Substitutions in a nanobody against a HotDog domain protein

The target is an acyl-CoA thioesterase-like N-terminal HotDog domain-containing protein from Alphaproteobacteria.

Target sequence: MSDDLLPTRGEQVQAFLGRTPFAQEIGMRCEVMGDEMTAIMPFQQKLIGNFTIQALHGGAIAAFLELTAMAQVYLVTEHLERPPRPINITIDYLRQGHAKDTFARATITKMGRRMCSVRAEAWQDERSKPVTSLLAHFKVSGD

The site combines a helical surface, including Pro21, Phe22, Gly59, Ala62, Ala63, Glu66 and Leu67, with a strand running from Arg85 to Ile89 and loop residues such as His57. The binder is a 113-residue nanobody, numbered sequentially rather than by an antibody scheme.

Starting nanobody: QVQLQESGGGLVQAGGSLRLSCAASGNTDSLYFMGWYRQAPGKEREFVAAIVGGIFPFYADSVKGRFTISRDNAKNTVYLQMNSLKPEDTAVYYCASWLDVYWGQGTQVTVSS

Backbone model:
């Protein structure tokens, strides 16, 4: 009975995103299943950065990927009471983002005692043809 | 560890302008997201503007066309130029980086009618 009142780690990740005003601004949602998650940034007209070709704003996609990576690390680092602190981020824009929903997943490439390395990709139509990719490192030692 | 310090707040009449600054110090090599948020008394903190990758500005609908965010990479400083200010812009303005992970102390902006 009392265990039913405690939030799961997935629920804690959802609460973090719900309290992050920028995640709300870009409409970010995620589906969590165990230690995996898939993020979605549903299309909104305000996400268009180049109106002539109807291309998504690069900043919105970059922030979406950063949030996805941060959330994935937070999901698997249950000892942290707060989302992990970023150390660095590198973004590669691979393809034009179109005026449609965008999906993302992150993969932890190395989990150390103090630092976690993460790769993430965003796609729209085919997961094998990402529009943007990210490499990031997060501090996972407790502070 | 990143430290953020806001400045430039104050009292201004409706229709006036202010320029906020946010100086970042510490380990700033990878500051990819810098943003401005605000919180009025009795309200939740809300997004105002962000600059991603030092070049991609993004604005809340309520300030689009009136506010301009910019970044001086050499000084690790982000600016928020606020024009055509309205009483509803009255709030404590916070600088944040890393999508709300690092926060400054805030600077008060008061717009009198």
């Amino acid at each position: 009975m009392s265990d039913d009142l405690l939030p799961t780690r997935g629920e804690q990740v959802q609460a973090f995103l719900g309290r992050t005003p920028f995640a709300q601004e870009i409409g970010m949602r995620c589906e969590v299943m165990g230690d995996e998650m898939t993020a979605i940034m549903p299309f909104q007209q305000k996400l268009i950065g180049n109106f002539t070709i109807q291309a998504l704003h690069g900043g919105a996609i970059a922030a979406f990927l950063e949030l996805t990576a941060m959330a994935q690390v937070y999901l698997v680092t249950e000892h942290l009471e707060r989302p992990p602190r970023p150390i660095n981020i590198t973004i590669d824009y691979l393809r034009q983002g179109h005026a449609k929903d965008t999906f993302a997943r992150a993969t932890i490439t190395k989990m150390g005692r103090r630092m976690c390395s993460v790769r993430a990709e965003a796609w729209q139509d085919e997961r094998s043809k990402p529009v943007t990719s990210l490499l990031a490192h997060f501090k996972v030692s407790g502070d | 560890q990143v430290q953020l310090q806001e400045s430039g707040g104050g009292l201004v009449q409706a229709g006036g302008s202010l320029r906020l600054s946010c100086a970042a110090s510490g380990n700033t090599d990878s500051l990819y997201f810098m943003g401005w948020y605000r919180q009025a008394p009795g309200k939740e903190r809300e997004f105002v503007a962000a600059i991603v990758g030092g070049i991609f500005p993004f604005y809340a609908d309520s300030v689009k066309g009136r506010f301009t965010i910019s970044r001086d990479n050499a000084k690790n400083t982000v600016y928020l130029q606020m024009n055509s200010l309205k009483p509803e812009d009255t709030a404590v303005y916070y600088c944040a980086s890393w999508l709300d992970v690092y926060w400054g102390q805030g600077t008060q902006v008061t717009v009198s009618s």

All structures and outcomes here are computed predictions, not laboratory measurements. Each round makes a substitution in the current lead, the best design so far.

Round 1. V52S, in CDR2, is predicted to be a strongly affinity-reducing change. Val52 rests against target Gly59, whereas serine touches target Phe22 in a shifted pose. Some contacts form elsewhere, but binder Phe56 and Phe58 lose target Gly58 and His57, respectively. Valine's nonpolar bulk probably helps seat the loop, and it stays.

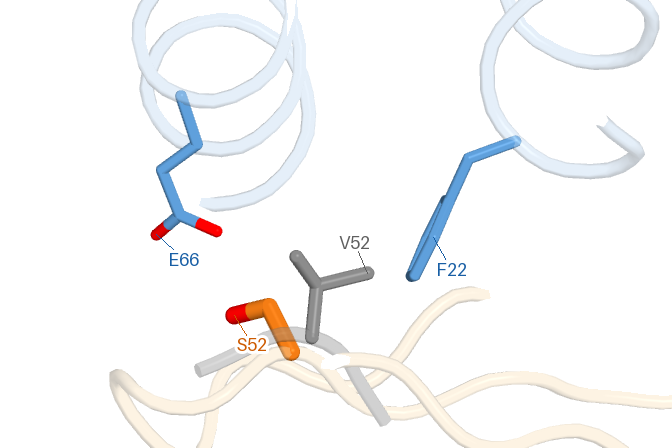
V52S with the old binder laid onto the new pose, showing the old side chain in gray, the new in orange, and target Phe22 and Glu66 in blue. Here and below, any dashes link polar atoms that lie close in one sampled model; only those that persist from model to model count as bonds in the text.

Round 2. The binder with S30F, in CDR1, is modelled as a hit comparable to the current lead. Ser30 only grazes target Ile87 and Asn88, and phenylalanine finds no lasting partner. The ring seems to add nothing, so serine is kept.

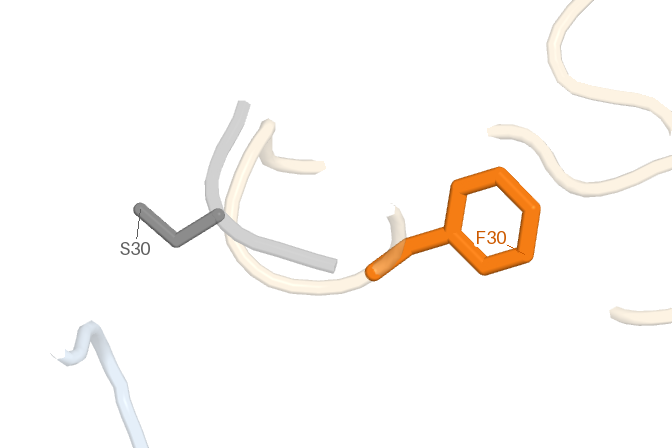
S30F with the old binder laid onto the new pose and no target residue near enough to draw.

Round 3. Next to the current lead, the V52H variant is predicted to bind the target worse. Histidine trades target Gly59 for Ala62 and a hydrogen bond to Glu66, while the pose moves and binder Leu99 loses that glutamate. With both a smaller and a larger polar residue faring poorly, compact, nonpolar valine appears the better fit and remains.

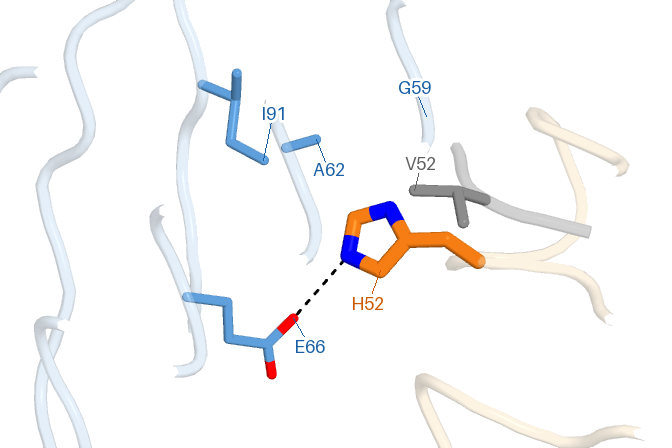
V52H with target Gly59, Ala62, Glu66 and Ile91.

Round 4. The W98K variant's affinity is estimated to be far lower than that of the current lead. Trp98, in CDR3, lies along target Pro86, Asn88 and Ile89. Lysine keeps only Pro86, adding a hydrogen bond to its backbone. A thin, flexible chain probably cannot cover the strand as the broad indole does. Tryptophan stays.

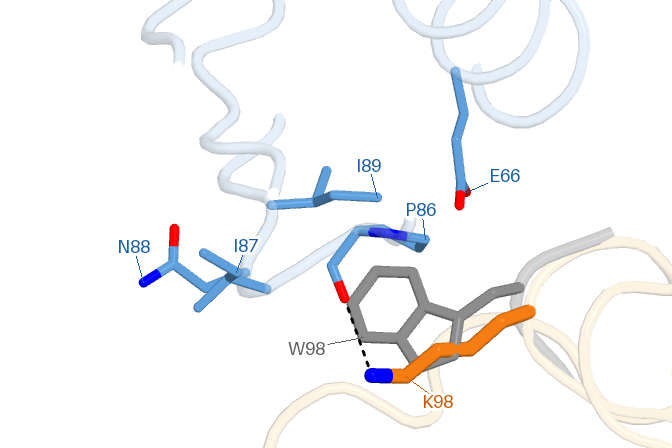
W98K with target Glu66 and Pro86 through Ile89.

Round 5. F58H, in CDR2, is computed to reduce affinity sharply. Phe58 nestles among target Phe22, Glu25, Ile26, Leu47 and His57. The histidine variant cannot be placed reliably, so its contacts are unknown, but a smaller, more polar ring plausibly suits this partly hydrophobic patch less well. It is discarded.

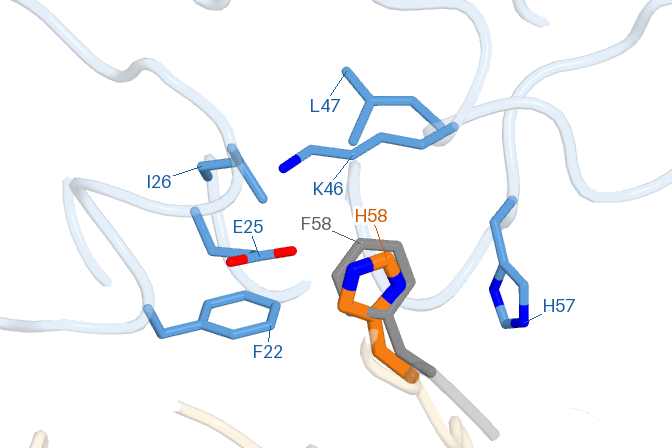
F58H with target Phe22, Glu25, Ile26, Lys46, Leu47 and His57.

Round 6. The binder with L99R, in CDR3, is a much weaker predicted hit than the current lead. Leu99 meets target Phe22, Glu66 and Leu67, while arginine yields no trustworthy pose. Although Glu66 might seem to invite a positive charge, burying one between hydrophobic neighbours is probably costly. The lead is unchanged.

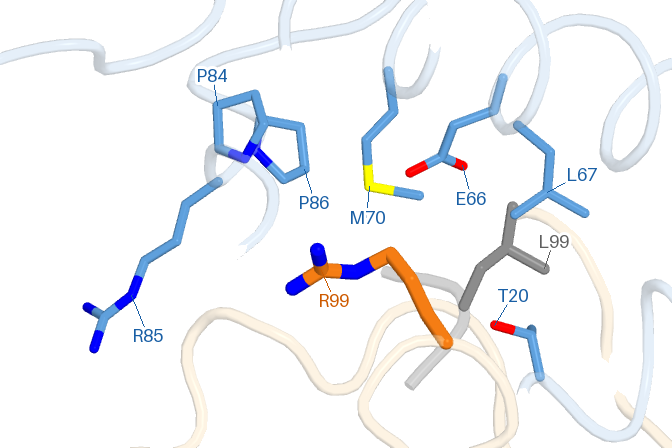
L99R with target residues including Thr20, Glu66, Leu67 and Met70.

Round 7. Next to the current lead, the V101P variant is expected to bind far worse. Val101, in CDR3, leans on target Arg85 and Pro86; with proline, the binding arrangement is uncertain. Proline restricts the backbone and removes its amide hydrogen, which may distort the loop. Valine is retained.

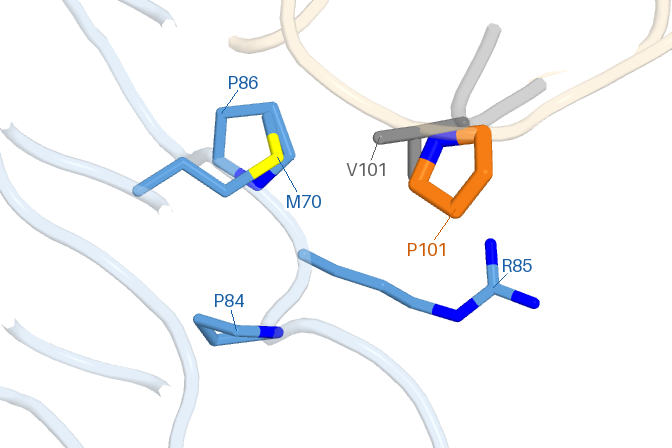
V101P laid onto the earlier design's pose, with target Met70, Pro84, Arg85 and Pro86.

Round 8. The L99T variant's affinity is estimated to be lower than the current lead's. Threonine keeps target Leu67 and picks up Thr20, but loses Phe22 and Glu66. Binder Trp98 newly reaches target Glu66 and Met70 without making up the difference. Threonine is probably too short and polar for this space, and is set aside.

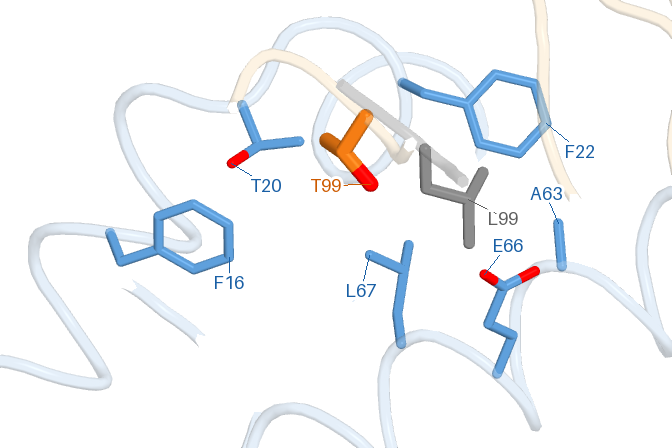
L99T with target Phe16, Thr20, Phe22, Ala63, Glu66 and Leu67.

Round 9. P57S, in CDR2, is modelled as a strongly affinity-reducing change. The backbone of Pro57 hydrogen-bonds to target His57. Serine could in principle do likewise, yet the variant has no dependable placement. Proline may hold the loop in the shape that bond requires, and it stays.

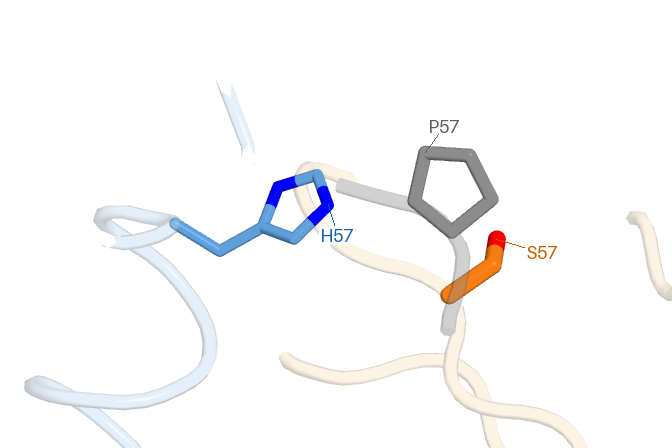
P57S with target His57.

Round 10. The binder with F56E, also in CDR2, is predicted to be a weaker hit than the current lead. Phe56 covers target Gly58, Gly59 and Tyr93, whereas glutamate touches only His57. Glycines leave backbone exposed, which likely suits a flat ring better than a carboxylate. Phenylalanine is kept.

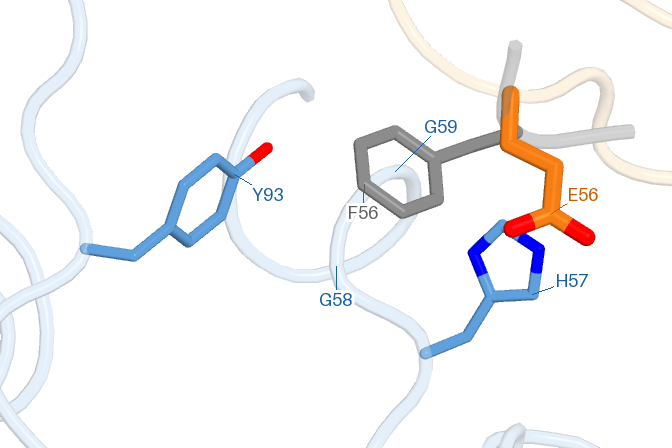
F56E with target His57, Gly58, Gly59 and Tyr93.

Round 11. Next to the current lead, the Y102L variant is computed to bind worse. Tyr102, at the end of CDR3, lies against target Arg85, while leucine makes no persistent contact. Aromatic rings often pair well with arginine, which may partly explain the loss. Tyrosine remains.

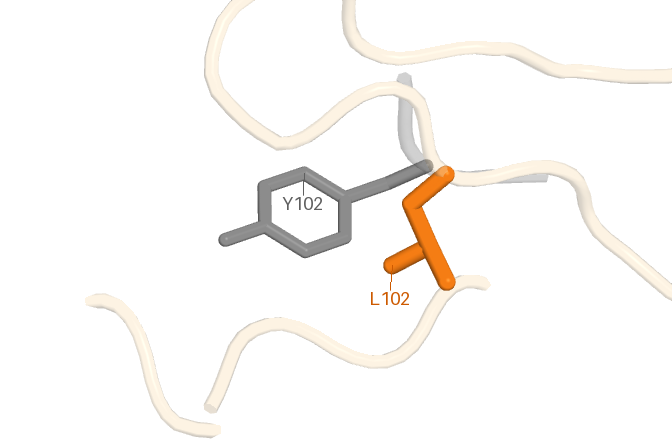
Y102L with the old binder laid onto the new pose and no target residue within drawing range.

Round 12. The L99F variant's affinity is estimated to be higher than that of the current lead. Phenylalanine keeps target Phe22, Glu66 and Leu67 and adds Ala63. Binder Tyr32 exchanges target Ile91 for Asn88 and a hydrogen bond to the Ile89 backbone, and binder Val52 gains target Phe22. Taken with arginine and threonine, this suggests a space that rewards nonpolar bulk. The variant becomes the current lead.

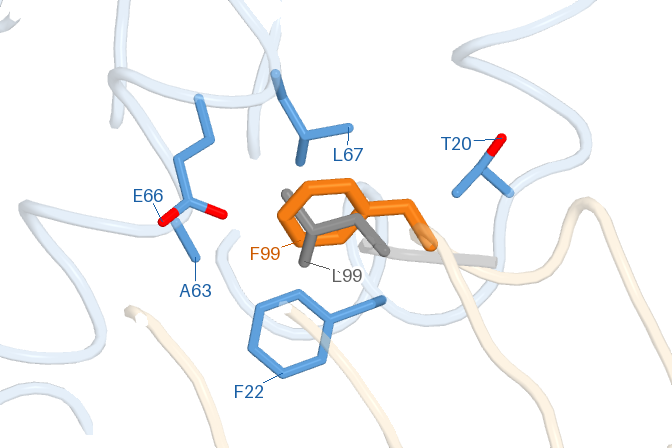
L99F with target Thr20, Phe22, Ala63, Glu66 and Leu67.

Round 13. W98I is predicted to reduce affinity greatly. In the current lead, Trp98 touches target Met70, Pro86, Ile89 and Phe138 and hydrogen-bonds to the Pro84 backbone. Isoleucine retains only Pro86, and binder Tyr32 and Val52 lose their recent gains. As with lysine, the missing ring seems to matter, and hydrophobicity alone does not replace it. Tryptophan stays.

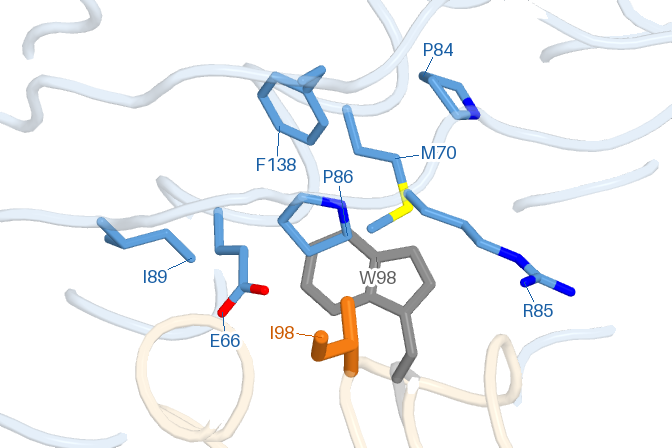
W98I with target residues including Met70, Pro84, Pro86, Ile89 and Phe138.

Round 14. The binder with D100E, in CDR3, is a stronger predicted hit than the current lead. Both acids touch target Pro21 and hydrogen-bond to the Phe22 backbone, but glutamate rests against Phe22 instead of Thr20. Its extra methylene may permit closer packing while preserving the bond. Binder Trp98 also trades target Met70 and Ile89 for Pro84 and Arg85. The substitution is carried forward alongside L99F.

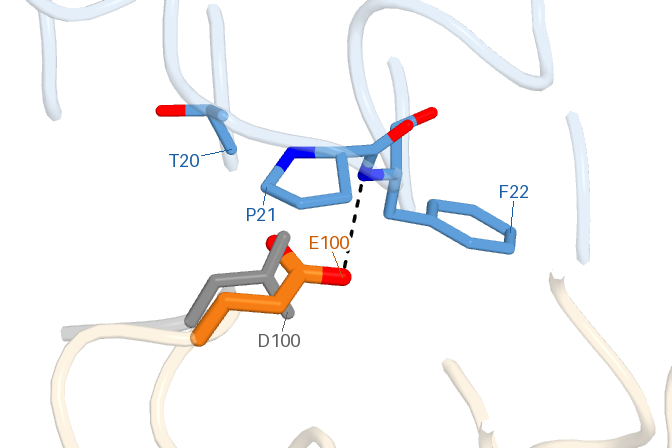
D100E with target Thr20, Pro21 and Phe22.

Round 15. Next to the current lead, the G53I variant is expected to bind far worse. Gly53, in CDR2, merely brushes target Ala62 and Glu66. Isoleucine engages target Ala62, Ile89 and Ile91, but binder Phe99 loses target Ala63, and binder Glu100 loses its packing and hydrogen bond with target Phe22. The added bulk may wedge CDR3 out of place, and glycine is kept.

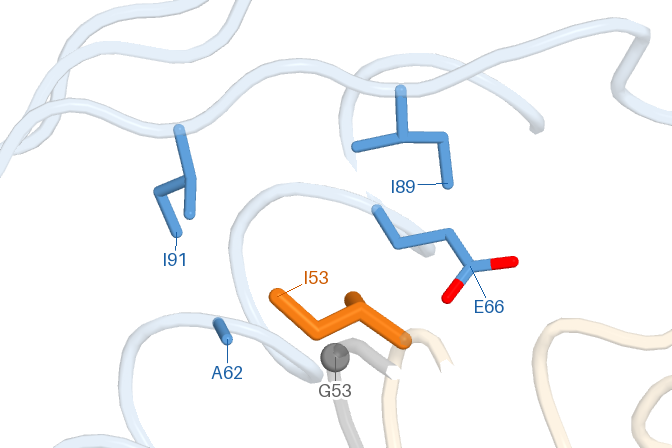
G53I with target Ala62, Glu66, Ile89 and Ile91.

Round 16. The Y102I variant's affinity is estimated to be far below the current lead's. Tyr102 now only skims target Arg82, and isoleucine has no stable partner. Binder Tyr32 loses target Pro86, but the contacts do not explain so large a drop. Since leucine also fared poorly, tyrosine may support the loop's own shape. It is retained.

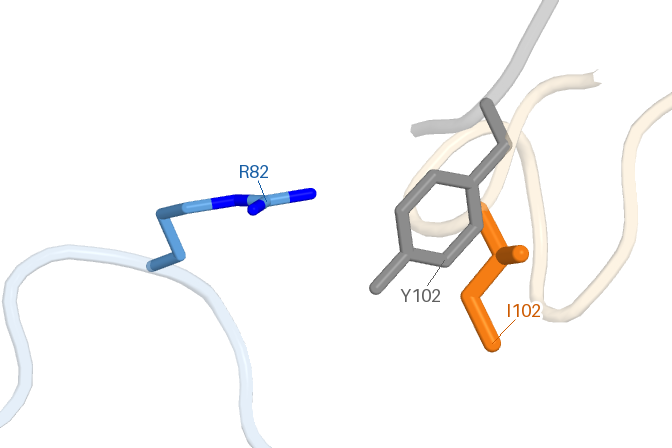
Y102I with target Arg82.

The best design overall is L99F/D100E, which is predicted to bind far better than the starting nanobody and has a confidently modelled interface.

Final nanobody: QVQLQESGGGLVQAGGSLRLSCAASGNTDSLYFMGWYRQAPGKEREFVAAIVGGIFPFYADSVKGRFTISRDNAKNTVYLQMNSLKPEDTAVYYCASWFEVYWGQGTQVTVSS

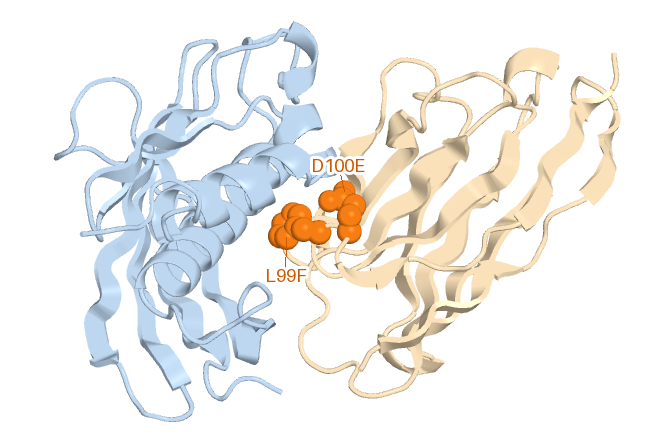
The final complex, with the target pale blue, the binder pale orange and the L99F/D100E side chains as orange spheres.

The predictions favor a binder that surrounds target Phe22 with nonpolar side chains, here Phe33, Phe47, Val52, Phe58 and Phe99. In CDR3, they favor phenylalanine at 99 against the helices, tryptophan at 98 along the strand and glutamate at 100 reaching the target backbone, with Val101 and Tyr102 preserved. In CDR2, they favor compact valine at 52, glycine at 53 and phenylalanines at 56 and 58, flanking the proline whose backbone bonds to target His57.

They disfavor polar or charged replacements at the hydrophobic positions, aliphatic residues in place of the rings at 98 and 102, isoleucine's bulk at 53, and removing proline at 57 or introducing it at 101. In these models, a new contact is most promising when the existing packing around target Phe22 survives it.